The target was a thioredoxin-like fold domain-containing protein from Bacteroidota, possibly a single domain of it. The binder was a nanobody (VHH).

Target sequence: MNERNAIKIEMFYTLTCPNCKIMKRLISEVLPDFGDKFSFKKSLANSPIGMYKTMKLGVTTVPTLLIDNKIIFKSVPTKEELLNKLSSY

Starting nanobody: DVQLVESGGGLVQAGGSLRLSCAASGFTIGDSFMYWGRQAPGKGREWVSGISDRGGRTAYASSVKGRFTISRDNAKNTLYLQMNNLKPEDTALYYCAKQELTFGEDHFETIVYYWGQGTQVTVSS

This is the structural model for those sequences.
């Protein structure tokens, strides 16, 4: 039940993007503190489906992190910034 | 100097076929993620189909899957959309587009889209 109501976190990335790896690790460090409150999905920006999603959602850079389908970070936040933002939900 | 020029549109009866072409210049089409989109009068843009830069992976909107086929000819630097079993709801301005990833000074990749002027497809019942 709670996982079906989990707030979606979505990160747009490319395979050649160093900062995308940094953001992924940071999310992996922080997300466990929130139990089942959030779900996490990576979306490859340079793929046929990713081109559709990035255009629809207004994603113009990678990495970009969306929470609840809204762009929240367009760069890698600090751990504190990410924790504070996730705590506000 | 990136240019995309669509052609092959026109008036066609329902159930008919058209093949759209997108001639590219200023870049190599085989190194790019390409797609077709469409825009009906008074409506927003709708993604139709995309093709990857390598491996030839394709994807289609559910409304066109099984009827439309995206392809490219790298020697001619041209993208194609074969449209079969056309329906009145397929009436739209069809455009091709290119996704470009650029590496910025801050080690971020910027996603830029280039698109053409489009070619009109009108399907009469």
């Amino acid at each position: 039940m709670n996982e079906r109501n989990a707030i979606k976190i979505e990160m747009f990335y490319t395979l050649t993007c160093p900062n995308c790896k940094i953001m992924k690790r940071l999310i992996s460090e922080v997300l466990p503190d929130f139990g089942d409150k959030f779900s996490f999905k990576k979306s490859l920006a340079n793929s046929p489906i990713g081109m559709y999603k990035t255009m629809k959602l207004g994603v113009t850079t990678v990495p970009t992190l969306l929470i609840d389908n809204k762009i929240i970070f367009k760069s890698v936040p600090t751990k504190e910034e990410l924790l504070n933002k996730l705590s506000s939900y | 100097d990136v240019q995309l020029v669509e052609s092959g549109g026109g008036l066609v009866q329902a159930g008919g076929s058209l093949r759209l072409s997108c001639a590219a210049s200023g870049f190599t089409i085989g190194d790019s993620f390409m797609y077709w989109g469409r825009q009906a009068p008074g409506k927003g843009r709708e993604w139709v189909s995309g093709i990857s830069d390598r491996g030839g992976r394709t994807a289609y909107a559910s409304s066109v899957k099984g009827r439309f086929t995206i392809s490219r000819d790298n020697a001619k630097n041209t993208l194609y959309l074969q449209m079969n079993n056309l329906k009145p709801e397929d009436t739209a301005l069809y455009y091709c587009a290119k996704q470009e990833l650029t590496f910025g000074e801050d080690h971020f990749e910027t996603i830029v889209y280039y698109w053409g002027q489009g070619t009109q497809v009108t399907v009469s019942s």

The site comprised helical target residues (P18, N19, P48 to Y52, T54 and M55) and loop residues (T14, T16, C17, A45, N46 and V59 to P63). Numbering is sequential along each chain, rather than by antibody convention, and every edit was to the binder.

Nothing was measured in a laboratory: structures and outcomes alike were computed. Each mutant was built on the current lead, the best design up to then. The starting nanobody had no reliable placement on the target.

## Mutant 1: Y35K, S52W, I111S

These edits replaced Y35 in CDR1, S52 in CDR2 and I111 in CDR3, none with known contacts. Modelling suggested that they left affinity lower than before. The placement remained uncertain, so contacts offered no explanation, and the edits were dropped.

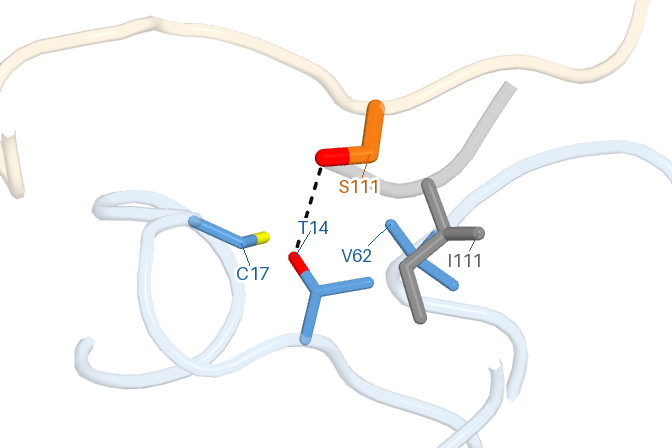
I111S near target T14, C17 and V62, with the old binder overlaid on the new pose (old side chain gray, new orange, target residues blue). These views use one predicted model apiece and draw its polar contacts as dashes; a bond that most other predictions lack is treated as absent in the text.

## Mutant 2: Q99M, Y113W

In CDR3, Q99 became methionine and Y113 tryptophan, their original partners unknown. Predicted affinity went down. With the nanobody still not reliably placed, neither edit could be singled out, and neither was kept.

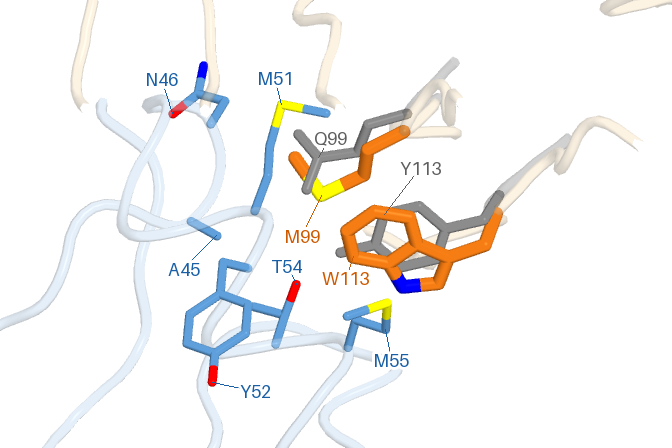
Q99M and Y113W near target A45, N46, M51, Y52, T54 and M55.

## Mutant 3: H107G

This edit removed the side chain of CDR3 residue H107, whose contacts were also undefined. Binding was predicted to be about the same. G107 brushed target C17, P18 and N19, but the starting design remained the current lead.

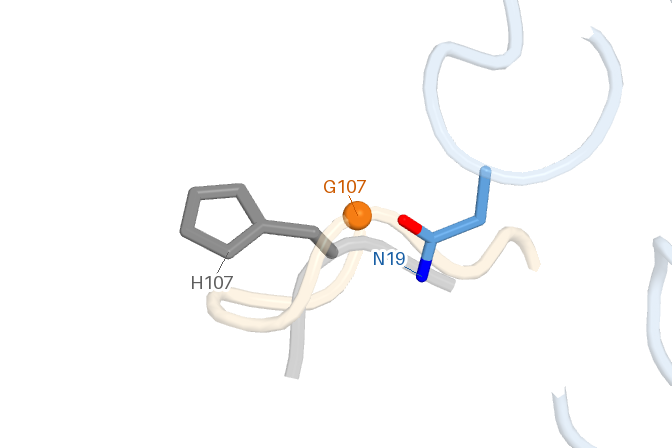
H107G beside target N19.

## Mutant 4: F33A

In CDR1, F33, with no assignable partners, was cut back to alanine. This binder was predicted to outperform the current lead and replaced it. The nanobody now had a defined placement, with A33 against target N46 and M51. The phenyl ring may have been too bulky to let CDR1 approach this surface.

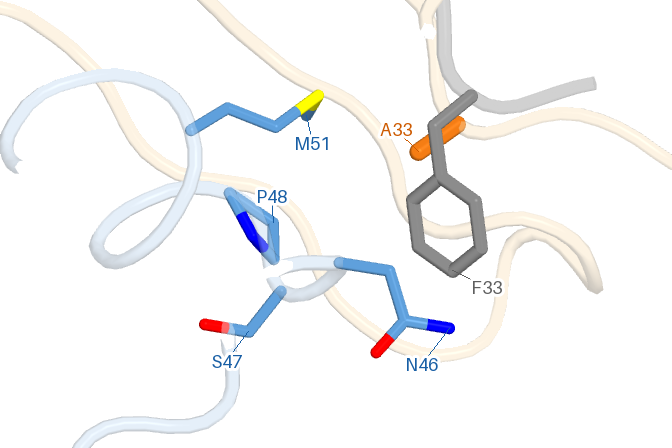
F33A near target N46, S47, P48 and M51.

## Mutant 5: I51E, T58D, F108W

Acids replaced CDR2 residues I51, which grazed target P48 and M51, and T58, which grazed P48. Tryptophan replaced F108, which rested on target T61 from CDR3. The variant was predicted to be a worse binder than the current lead and was dropped. Its placement became uncertain. Charge beside a nonpolar patch or the larger ring could have been responsible.

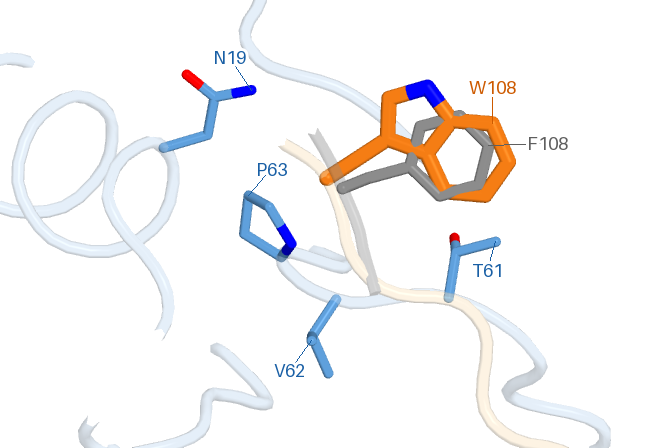
F108W near target N19, T61, V62 and P63.

## Mutant 6: D106S

Serine replaced D106 in CDR3, whose backbone hydrogen-bonded to target N19. The modelled complex was likely no tighter or looser than the current lead's, and D106 stayed. S106 made no consistent contact, suggesting that neither the bond nor the charge contributed much here.

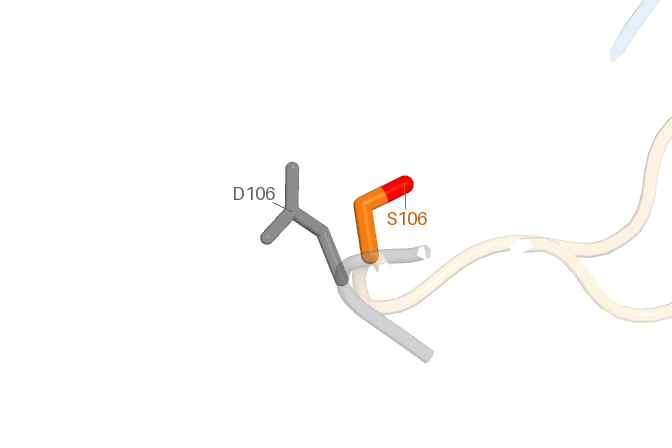
D106S, with no target residue close enough to draw.

## Mutant 7: Q99W

Tryptophan replaced Q99, which hydrogen-bonded to the backbone of target A45 and lay against N46 and M51. Modelling suggested far lower affinity, and the edit was discarded. The nanobody lost its defined placement. The rigid indole probably could not fit this space while reproducing glutamine's hydrogen bond.

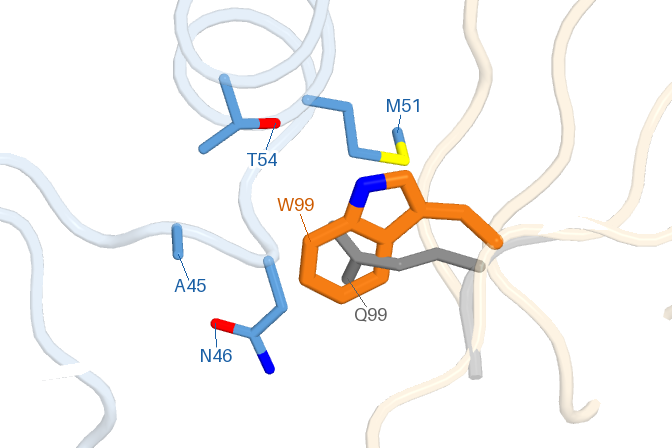
Q99W near target A45, N46, M51 and T54.

## Mutant 8: H107Y, F108Y, I111T

Before these CDR3 edits, the backbone of H107 bonded to target N19, and F108 rested on target T61. I111 lay against target T54 and T60, pairing backbones with the latter. Predicted affinity fell, and the current lead stood. No dependable placement emerged. Extra bulk at 107 and 108, or reduced hydrophobic packing at 111, might have contributed.

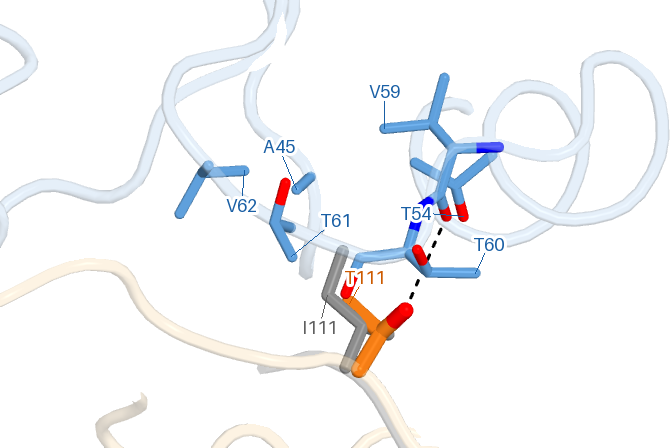
I111T near target T54, V59, T60 and T61.

## Mutant 9: H107G

Glycine again replaced H107, this time in the design carrying F33A, where the histidine's backbone bonded to target N19. Predicted binding improved, and the edit was carried forward. G107 only skimmed target C17, P18 and N19, so contacts did not explain the gain. Glycine may have eased the loop's conformation, a benefit that perhaps mattered only once F33A had seated the nanobody.

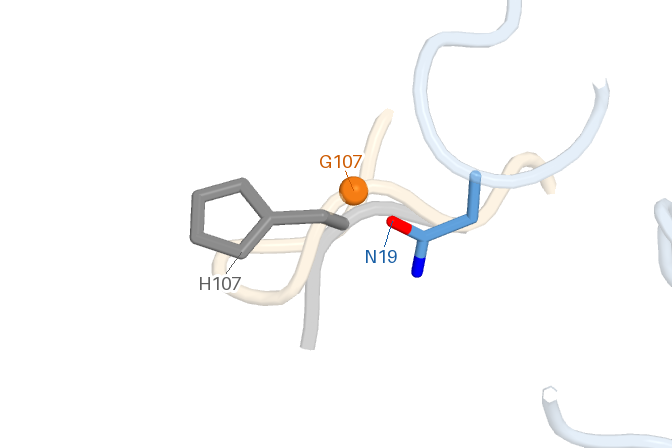
H107G next to target N19.

## Mutant 10: Q99Y

Tyrosine replaced Q99, which still bonded to the backbone of target A45 and touched N46 and M51. The variant was predicted to bind about as well as the current lead and was not adopted. Y99 kept those contacts, added packing against target A45 and hydrogen-bonded to T54. However, binder A33 lost contact with target N46, and binder E109 with target C17, possibly offsetting the gains.

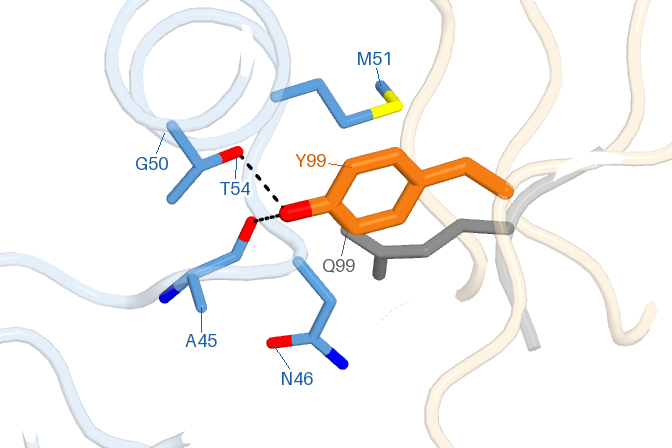
Q99Y near target A45, N46, G50, M51 and T54.

## Mutant 11: R57L, T58S

These CDR2 edits replaced R57, which leaned on target P48, and T58, which only grazed it. The computed complex was likely about as tight as before, so neither was kept. L57 and S58 reproduced the old contacts, suggesting that packing against the proline did not require arginine's charge.

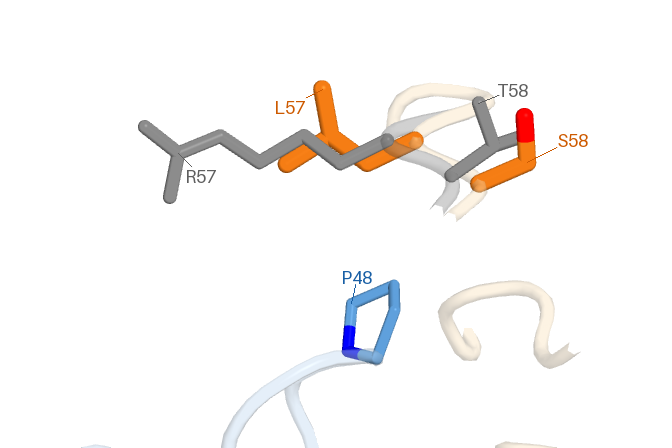
R57L and T58S beside target P48.

## Mutant 12: R57A, F108S

Both edits shortened side chains: R57 lay against target P48, while F108 by now only brushed target N19, V62 and P63. The binder was predicted to outperform the current lead, and both edits were retained. A57 still met the proline and S108 kept the same light contacts. Shedding bulk that did little at the interface may have helped, but neither edit was tested alone.

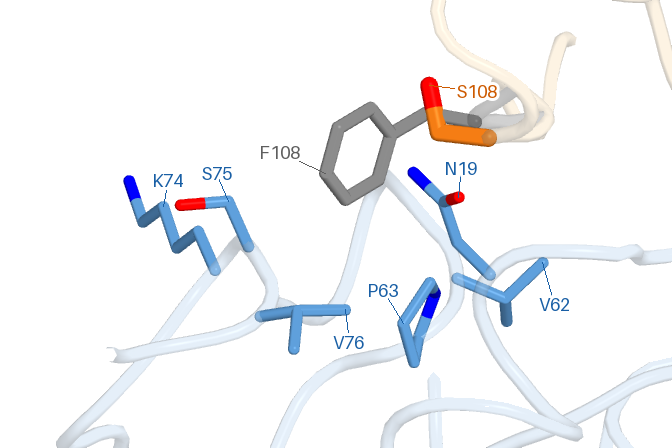
F108S near target N19, V62, P63 and K74 to V76.

## Mutant 13: A33N, Y113T

Asparagine replaced A33, which sat against target M51. Threonine replaced Y113, which hydrogen-bonded to target T54 and rested on M55. Modelling suggested lower affinity, and the pair was dropped.

N33 touched target N46 and M51 and bonded to the N46 backbone, but T113 made no lasting contact. Binder Q99 also lost its bond to target A45 and its packing against N46. Either losing the aromatic ring or disturbing Q99 could have outweighed the new bond.

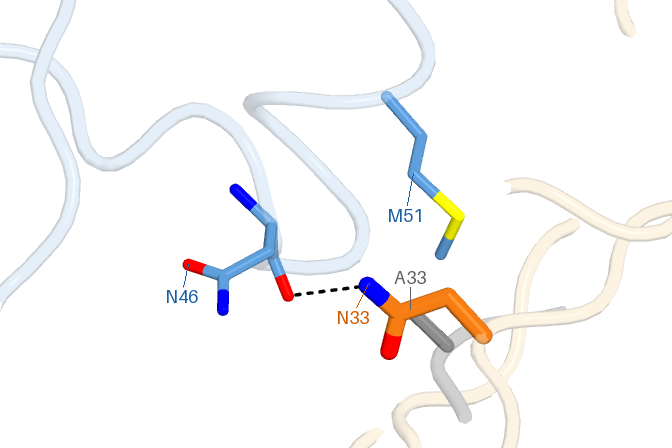
A33N beside target N46 and M51.

## Mutant 14: Q99Y, F103L, G104N

Tyrosine again replaced Q99, the partner of target A45, N46 and M51. Further along CDR3, leucine and asparagine replaced F103 and G104, neither in regular contact with the target. Predicted affinity went up, and all three edits entered the current lead.

Y99 packed against the same target residues and hydrogen-bonded to both the A45 backbone and T54, while binder Y113 lost its own bond to T54. L103 reached target P18, binder I111 gained contact with target V59, and N104 found no steady partner. Since Q99Y alone had been neutral earlier, the gain may have depended on the accompanying edits or the changed background.

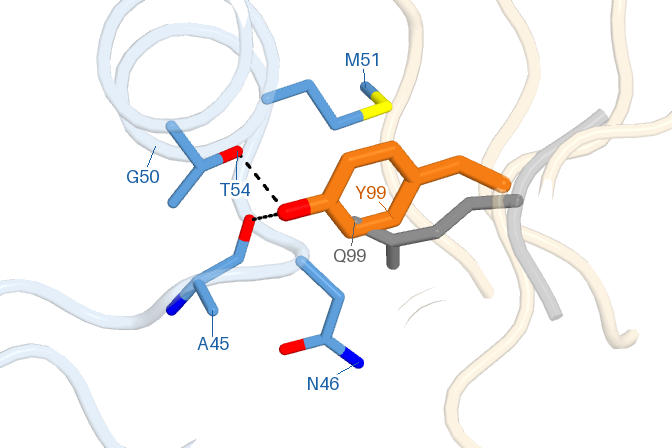
Q99Y among target A45, N46, G50, M51 and T54.

## Mutant 15: Y99F

This edit removed only the hydroxyl of Y99, which bonded to target T54 and the A45 backbone. Predicted binding was severely impaired, and tyrosine stayed. F99 still lay against target A45, N46 and M51 but made neither bond, and a restored bond from binder Y113 to target T54 did not compensate. The likely lesson was that this spot required a well-placed polar group, which glutamine and tyrosine both supplied.

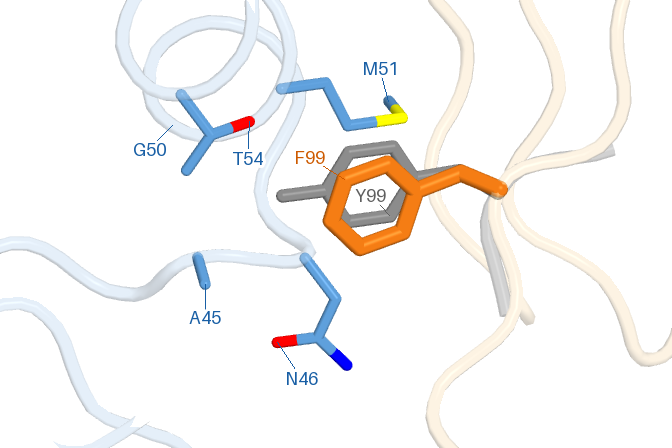
Y99F near target A45, N46, G50, M51 and T54.

## Mutant 16: E109Q

Glutamine replaced E109 in CDR3, which hydrogen-bonded to target T14 and T16, lay against T14, C17 and V62, and paired backbones with V62. The binder was predicted to perform like the current lead, so E109 remained. Q109 kept everything except the packing against target T14, suggesting that hydrogen bonding mattered more than charge.

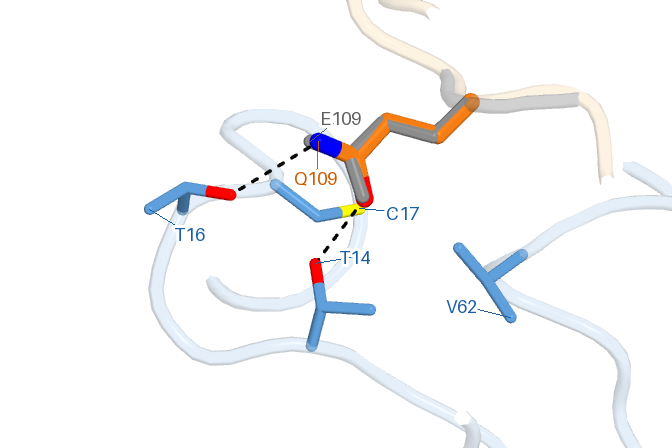
E109Q near target T14, T16, C17 and V62.

## The final design and what the predictions favored

The best design was mutant 14, carrying F33A, R57A, Q99Y, F103L, G104N, H107G and F108S. It was predicted to bind far better than the start, through a confidently modelled interface.

Final sequence: DVQLVESGGGLVQAGGSLRLSCAASGFTIGDSAMYWGRQAPGKGREWVSGISDRGGATAYASSVKGRFTISRDNAKNTLYLQMNNLKPEDTALYYCAKYELTLNEDGSETIVYYWGQGTQVTVSS

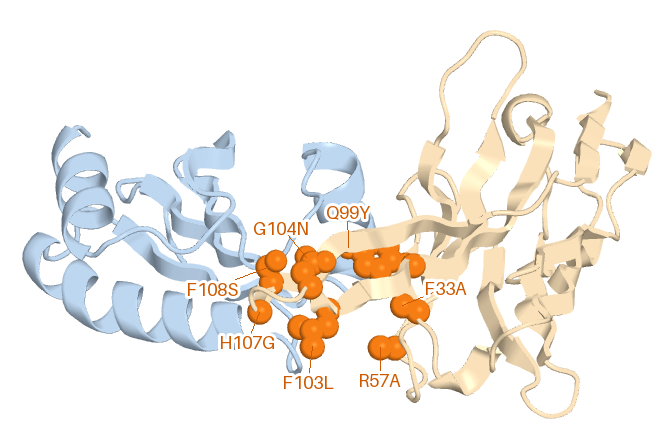
The whole final complex, with the target pale blue, the binder pale orange and side chains that differ from the start as orange spheres.

The clearest predicted preference was at binder position 99, for a side chain that packed against target N46 and M51 while hydrogen-bonding to the A45 backbone. Glutamine served, and tyrosine also reached target T54. Nearby, the predictions favored a small residue at binder position 33, against target M51. Binder aromatics Y35, W47 (framework) and Y113 covered target M55, with W47 also meeting target Y52, while the small CDR2 residues S52, A57 and A59 met target P48.

CDR3 carried the rest of the modelled interface. Its backbone paired with target N19, V62 and T60 through G107, E109 and I111, respectively. Position 109 accepted an acid or an amide for bonding to target T14 and T16. Aliphatic side chains supplied packing: L101 against target T14, L103 against target P18, and I111 against target T54, V59 and T60, although their individual contributions were never isolated.

The predictions argued against phenylalanine or tryptophan at binder position 99 and phenylalanine at 33. More tentatively, because the edits came in groups, they disfavored acids at 51 and 58, larger aromatics at 107 and 108, and small polar residues at 111 and 113.